The target is the PTS lactose/cellobiose transporter subunit IIA from Erysipelotrichales.

Target sequence: MEQSEAVCFQMIASIGEATACYMEALETAKNGDFVKAGLLIQQGEQNALSCHREHATLLSAMANHEKIEISLLLMHAEDQMMNGEMIKLMVKELIEVYQTIKA

Starting nanobody, numbered sequentially along the chain: QVQLVESGGGLVQVGGSLRLSCVVSGSSVNLLIMGWYRQAPGKRREMVADIYDSGVTEYAGSVKGRFTISRDNAKKTSYLQMNNVKPEDTGVYYCRLLDSGDYWGQGTQVTVSS

Co-folded model of the target and the binder:
Amino acid sequence: MEQSEAVCFQMIASIGEATACYMEALETAKNGDFVKAGLLIQQGEQNALSCHREHATLLSAMANHEKIEISLLLMHAEDQMMNGEMIKLMVKELIEVYQTIKA
Amino acid sequence: QVQLVESGGGLVQVGGSLRLSCVVSGSSVNLLIMGWYRQAPGKRREMVADIYDSGVTEYAGSVKGRFTISRDNAKKTSYLQMNNVKPEDTGVYYCRLLDSGDYWGQGTQVTVSS
């Protein structure tokens, strides 16, 4: 397995865990437990930082004029990373809505 | 044009402390993640610390408990407080910003003397 493939798989795994945390946070908030929902968002962000760190190592190689291969796997990993940030944004907004409704 | 300018590097004795600053200038919309990376001669650049706009942080295991990253969003500045420094901390320290793009500073040298 290429070293760049391993990084991409790690990125996908990390952002997948983050996204799962965000979706659980939303469900938790729908059930009225906003403290736990906030903790789940933080847990998701911890996993997302790991994904962004792995991504930064790839970008650092490009800045040093090192070659990195563009592949469908890399494109998929970047798509998942961006989707994770979007899901977090939407979940946080929806949690605010549930807080307001149940206040 | 987004630019990152590091400052605060220099010579520090083993066990000492040093504080690095990184100021973001230019048009940036969102300071999503700010971070510090370092590179020793002949080695790859490695993460030292990252911080989300929420305040959630990640540290390299080798610096956890000794280094602290923080940010001041009003000043568009990140800080790396380096305590109890070791010879292994010697290297060029780069500021990183993830906003709409991924940006790096030109680096500041930190040298730990025994």

Every structure and every effect on binding described here is a computational judgment of a modelled interface, not a measurement.

## Round 1: positions 33, 52 and 56

The nanobody changes I33→Y, Y52→N and V56→A are predicted to impair binding severely. In the starting design, I33 rests against the target's L49 and H52, and V56 against its Q42, E45 and Q46. The binder's Y52 covers target residues E45, A48, L49 and E85, and hydrogen-bonds to E85.

The variant has no reliable placement on the target, so its contacts cannot be read, and no single change can be blamed. The starting sequence remains the working design.

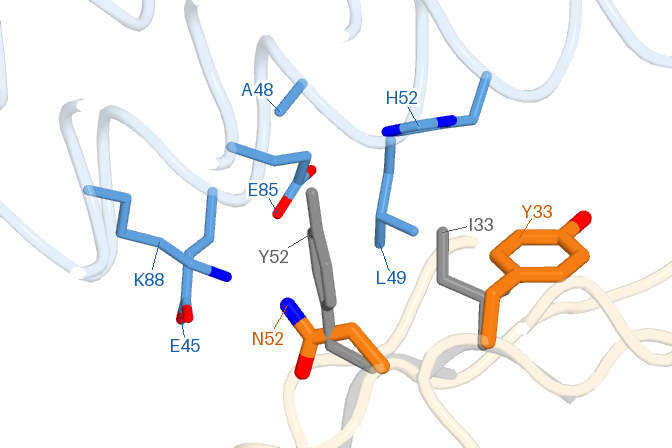
Y52→N and I33→Y laid onto the starting pose near target E45, L49, H52 and E85, with old side chains gray, new ones orange and target residues blue. Here and below, any dashes link polar atoms that lie close in one sampled model; only those that persist from model to model count as bonds in the text.

## Round 2: position 50

With D50→N alone, predicted binding is greatly reduced. The binder's D50, in CDR2, only grazes the target's L49 and R53, yet the variant cannot be positioned with confidence. Asparagine keeps the shape of aspartate without its charge, so a lost attraction to R53 is one possible cause.

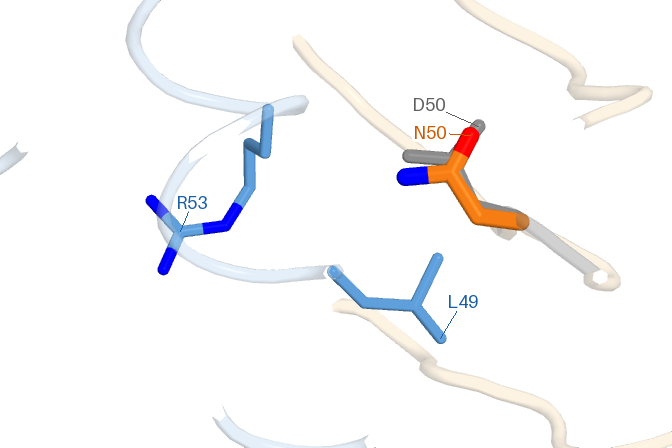
D50→N laid onto the starting pose, beside target L49 and R53.

## Round 3: positions 32 and 52

The calculation strongly disfavors L32→Y with Y52→N. Both original side chains lie against the target's E85, one from CDR1 and one from CDR2. The pair adds a ring at the first site and removes one at the second, and no dependable pose emerges to show how they fit.

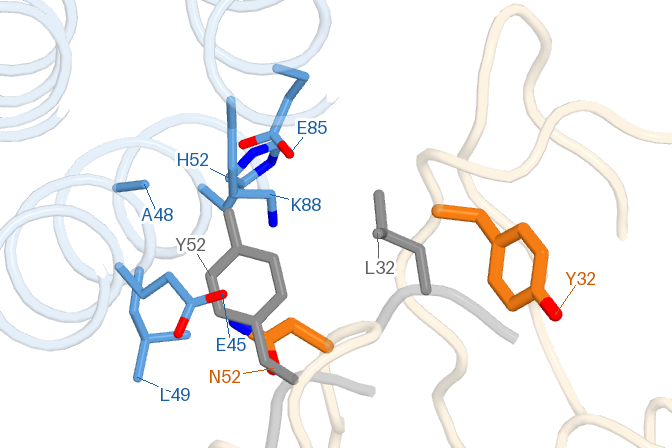
Y52→N and L32→Y, with target E45, L49, H52, E85 and K88.

## Round 4: positions 52 and 56

Y52→D and V56→A together are predicted to be highly damaging, and the pose becomes uncertain. Aspartate would put a negative charge where tyrosine meets the target's acidic E45 and E85, while alanine offers less surface to its Q42, E45 and Q46. Either could contribute.

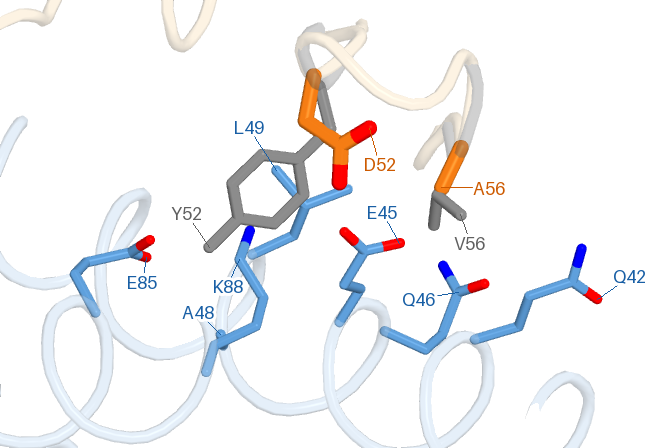
Y52→D and V56→A laid onto the starting pose, among target Q42, E45, Q46, L49 and E85.

## Round 5: positions 52 and 96

Pairing Y52→N with R96→I is predicted to diminish binding sharply. The binder's R96, in CDR3, leans on the target's A56, and isoleucine is shorter, branched and uncharged. Without a trustworthy model of the complex, its effect cannot be separated from the loss of the tyrosine.

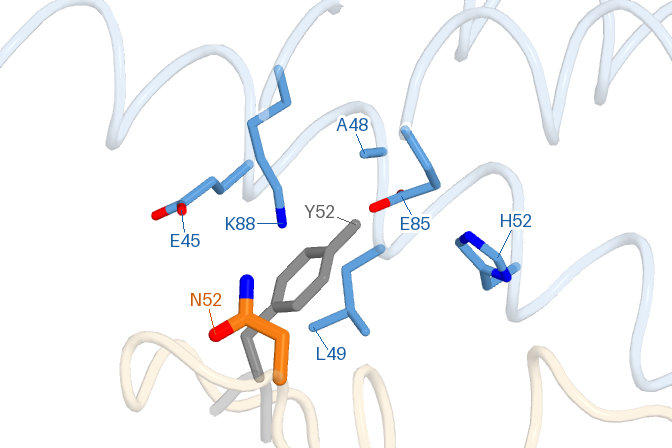
Y52→N, with target E45, A48, L49, H52 and E85.

## Round 6: position 50

D50→S greatly reduces predicted binding and leaves no convincing pose. Like asparagine, serine removes the negative charge near the target's R53. The two results suggest that the starting design depends on this aspartate more than its faint contacts imply.

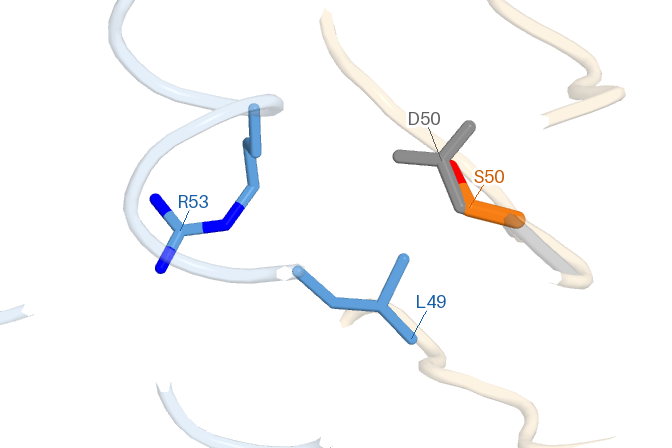
D50→S laid onto the starting pose, beside target L49 and R53.

## Round 7: positions 54 and 57

The CDR2 changes S54→L and T57→S are heavily disfavored by the calculation. The binder's S54 hydrogen-bonds to the target's E45, which a leucine side chain cannot do. T57 bonds to the target's Q46 through backbone, a contact that serine could in principle keep. That makes the leucine the likelier suspect, though the placement is too uncertain to tell.

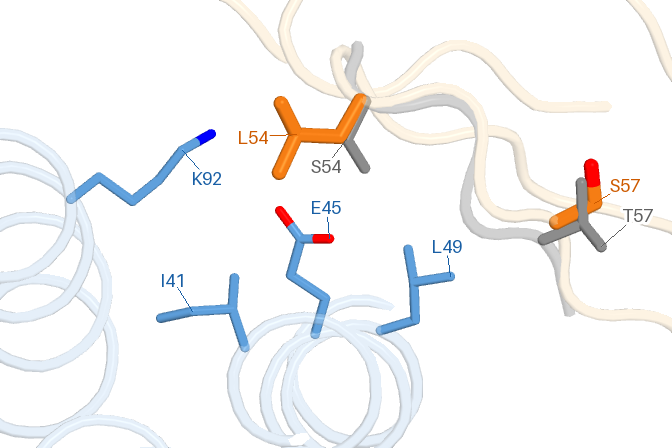
S54→L and T57→S laid onto the starting pose, near target I41, E45, L49 and K92.

## Round 8: positions 52, 54 and 102

Predicted binding falls steeply with Y52→S, S54→A and D102→E. The first change removes the ring and shortens the reach toward the target's E85, and the second deletes the hydroxyl that bonds to its E45. The third lengthens a CDR3 side chain lying against target L59. No reliable complex is found, and the effects remain entangled.

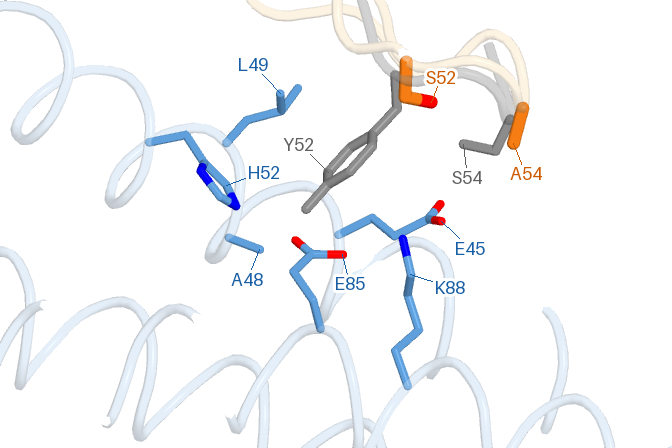
Y52→S and S54→A laid onto the starting pose, with target E45, L49, H52 and E85.

## Round 9: positions 32, 33 and 56

L32→H, I33→T and V56→H are predicted to impair binding badly. Each replaces a hydrophobic side chain with a more polar one: L32 against the target's E85, I33 against its L49 and H52, and V56 along its Q42, E45 and Q46. Poorer nonpolar packing is a plausible cause, but there is no credible pose to check.

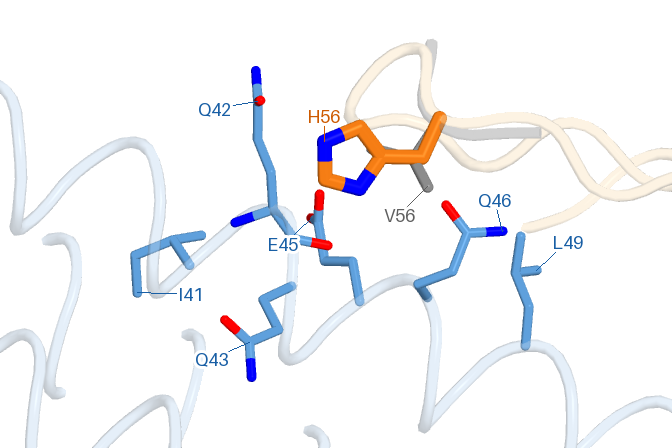
V56→H laid onto the starting pose, near target Q42, E45, Q46 and L49.

## Round 10: positions 52, 56 and 57

The calculation comes out strongly against Y52→H, V56→I and T57→H. Histidine is shorter than tyrosine and may not reach the target's E85, while the other changes add bulk near its Q46. This is only inference, since the remodelled CDR2 finds no well-defined position.

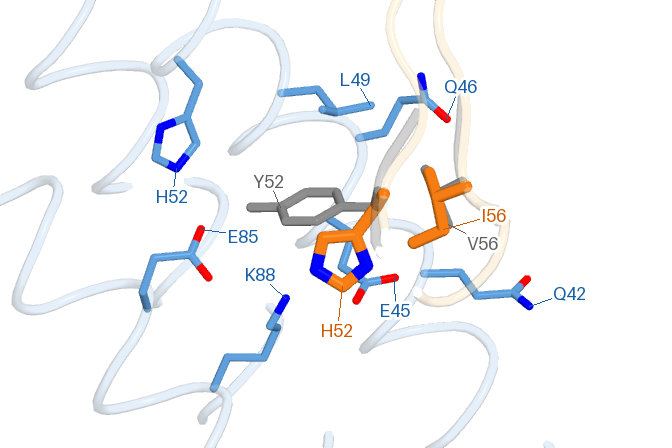
Y52→H and V56→I laid onto the starting pose, with target Q42, E45, Q46, L49 and E85.

## Round 11: positions 33, 52 and 96

Combining I33→K, Y52→F and R96→G is predicted to be very damaging, again without a settled pose. Phenylalanine keeps the ring but lacks the hydroxyl for the target's E85. Lysine brings charge to the hydrophobic contact with target L49, and glycine leaves no side chain to meet target A56. Any of these could matter.

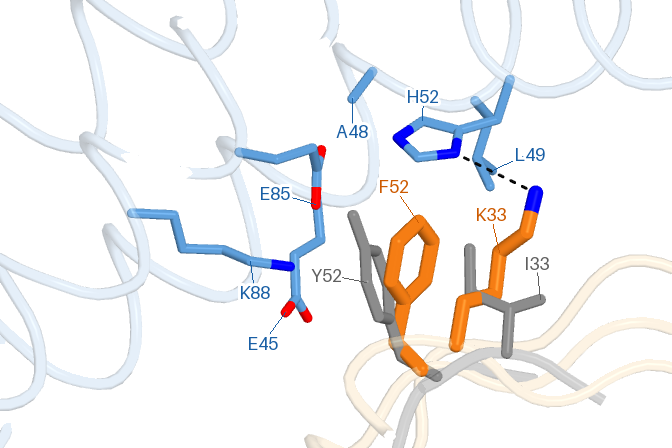
Y52→F and I33→K, with target E45, L49, H52 and E85.

## Round 12: position 58

E58→F is predicted to diminish binding greatly. The binder's E58 lies against the target's L49 and R53 and forms a salt bridge with R53. Phenylalanine cannot make that bridge, and the nanobody takes a different pose, with F58 against target H52, H55, M81, M82 and E85. The charge pair probably helps set the original orientation, and the new packing does not compensate.

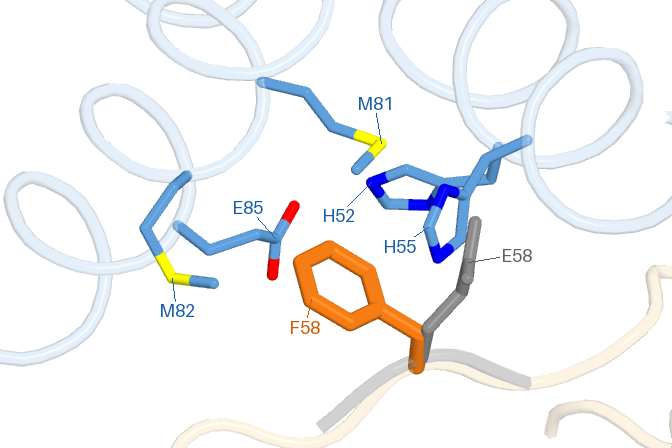
E58→F with the old binder laid onto the new pose, beside target H52, H55, M81, M82 and E85.

## Round 13: positions 32, 52 and 98

With L32→Y, Y52→N and L98→V, predicted binding is improved. The binder's Y32 keeps the packing on the target's E85 and adds hydrogen bonds to E85 and K88. N52 gives up the old ring's contacts and bonds to target E45, while V98 only brushes target H52, where leucine had packed. Elsewhere, the binder's R96 gains a bond to the backbone of target H52, and V56 picks up target L49 as E58 loses it.

This variant differs from round 3 only by L98→V, so valine makes the difference in this combination. Perhaps the smaller side chain lets its neighbors settle, although the contacts do not establish why. All three changes enter the working design.

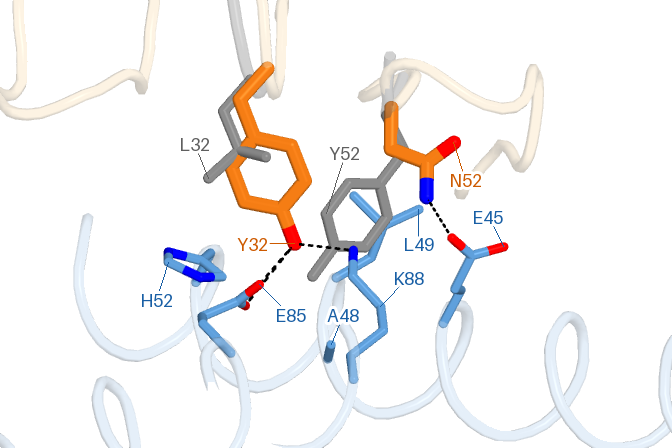
Y52→N and L32→Y, with target E45, L49, H52, E85 and K88.

## Round 14: positions 50 and 57

D50→N and T57→F are predicted to boost binding, and both are carried forward. The contacts offer little explanation. The binder's N50 skims the target's L49 and R53 as aspartate did, and F57 keeps the backbone bond to target Q46. The binder's E58 regains target L49 but loses a hydrogen bond to target S50, and V56 leaves target Q42.

D50→N was strongly disfavored in round 2. Its effect apparently depends on context, whether F57 or the changes from round 13.

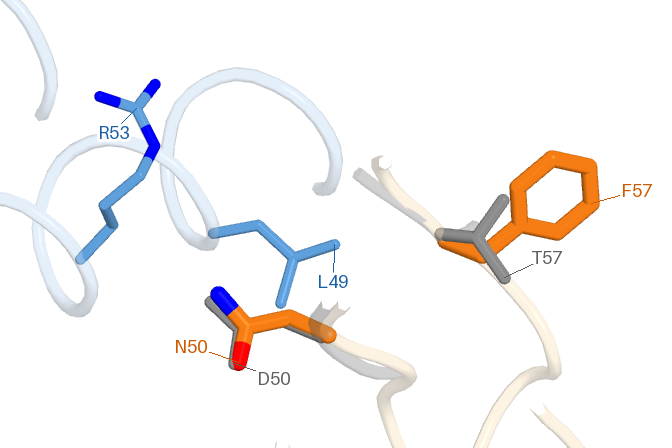
T57→F and D50→N, with target L49 and R53.

## Round 15: positions 50, 57 and 58

N50→Q, F57→Y and E58→Y cause a large drop in predicted binding, with no reliable pose. The first two modestly enlarge their side chains, while the third removes the salt bridge to the target's R53. Round 12 makes that loss a reasonable suspect, though it is not isolated here.

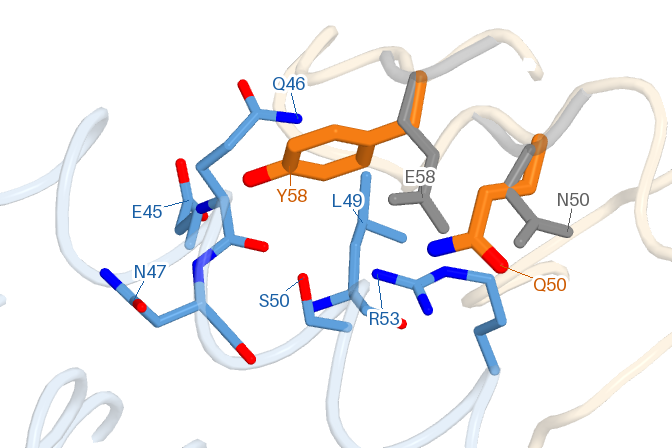
E58→Y and N50→Q laid onto the working design's pose, near target Q46, L49, S50 and R53.

## Round 16: position 96

R96→Y is predicted to be advantageous and joins the working design. Tyrosine keeps the contact with the target's A56 but gives up arginine's hydrogen bond to the backbone of target H52. The binder's framework residues R45 and W104 now rest on target S60. The ring may suit the small, nonpolar A56 and let the framework sit closer, outweighing the lost bond.

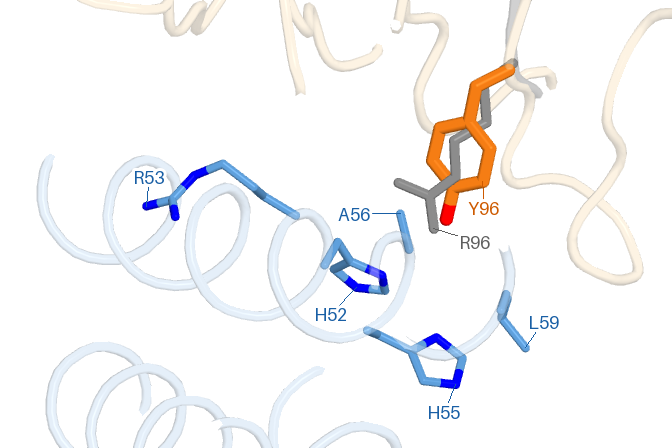
R96→Y, with target H52, R53, H55, A56 and L59.

## Round 17: positions 32, 56 and 96

Y32→I, V56→I and Y96→R reduce predicted binding, so the working design stands. The binder's I32 still touches the target's E85, but the hydrogen bonds to E85 and K88 and the packing on target H52 disappear. I56 extends its contacts to target Q42 and L49, and R96 recovers the bond to the backbone of target H52.

Other links shift too. The binder's N52 and S54 gain hydrogen bonds to target E45 and K92, respectively, and its D53 forms a salt bridge with target K88. Contacts from the binder's R44 to target Q3, R45 to target S60, and F57 to target Q46 are lost. Surrendering the tyrosines may explain the decline, and added contacts evidently do not guarantee a better prediction.

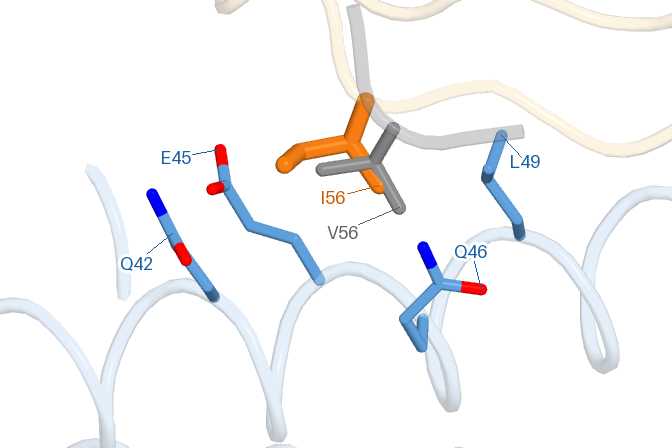
V56→I, with target Q42, E45, Q46 and L49.

## What this target wants from a binder

The best design comes from round 16 and carries L32→Y, D50→N, Y52→N, T57→F, R96→Y and L98→V. Its interface is modelled with confidence, and its predicted binding is far better than that of the start.

Final sequence: QVQLVESGGGLVQVGGSLRLSCVVSGSSVNLYIMGWYRQAPGKRREMVANINDSGVFEYAGSVKGRFTISRDNAKKTSYLQMNNVKPEDTGVYYCYLVDSGDYWGQGTQVTVSS

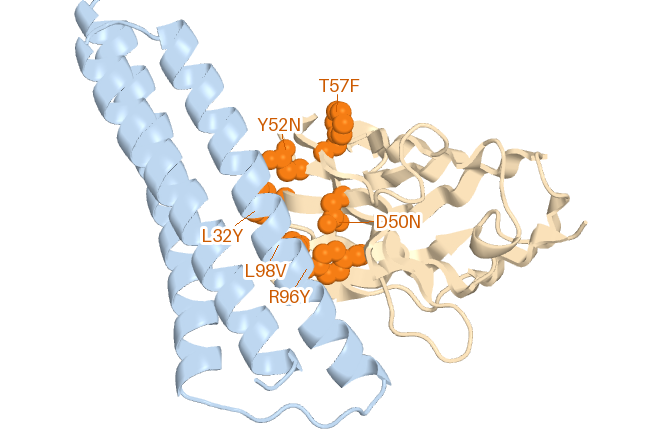
The final complex, with the target pale blue, the binder pale orange and side chains that differ from the start as orange spheres.

On this helical surface, the predictions favor tyrosine at binder position 32, bonding to the target's E85 and K88, and at 96, against its A56. They favor keeping glutamate at 58, paired with target R53. The best design also retains hydrophobic I33 over target L49 and H52, compact V56 along target E45 and Q46, and the S54 hydroxyl for target E45, although none was changed alone. The binder's Y37, R45, M47, D102 and W104 cover the target from R53 to S60.

Some preferences are conditional. Y32 and N52 are favored together with the smaller valine at 98, and N50 only in the later background with F57, whose bond to target Q46 uses backbone.

The predictions argue against an aromatic residue at 58 and against removing D50 from the otherwise unchanged starting design. More tentatively, they discourage charge at 33, an acid at 52 near the target's glutamates, and loss of the hydroxyl at 54.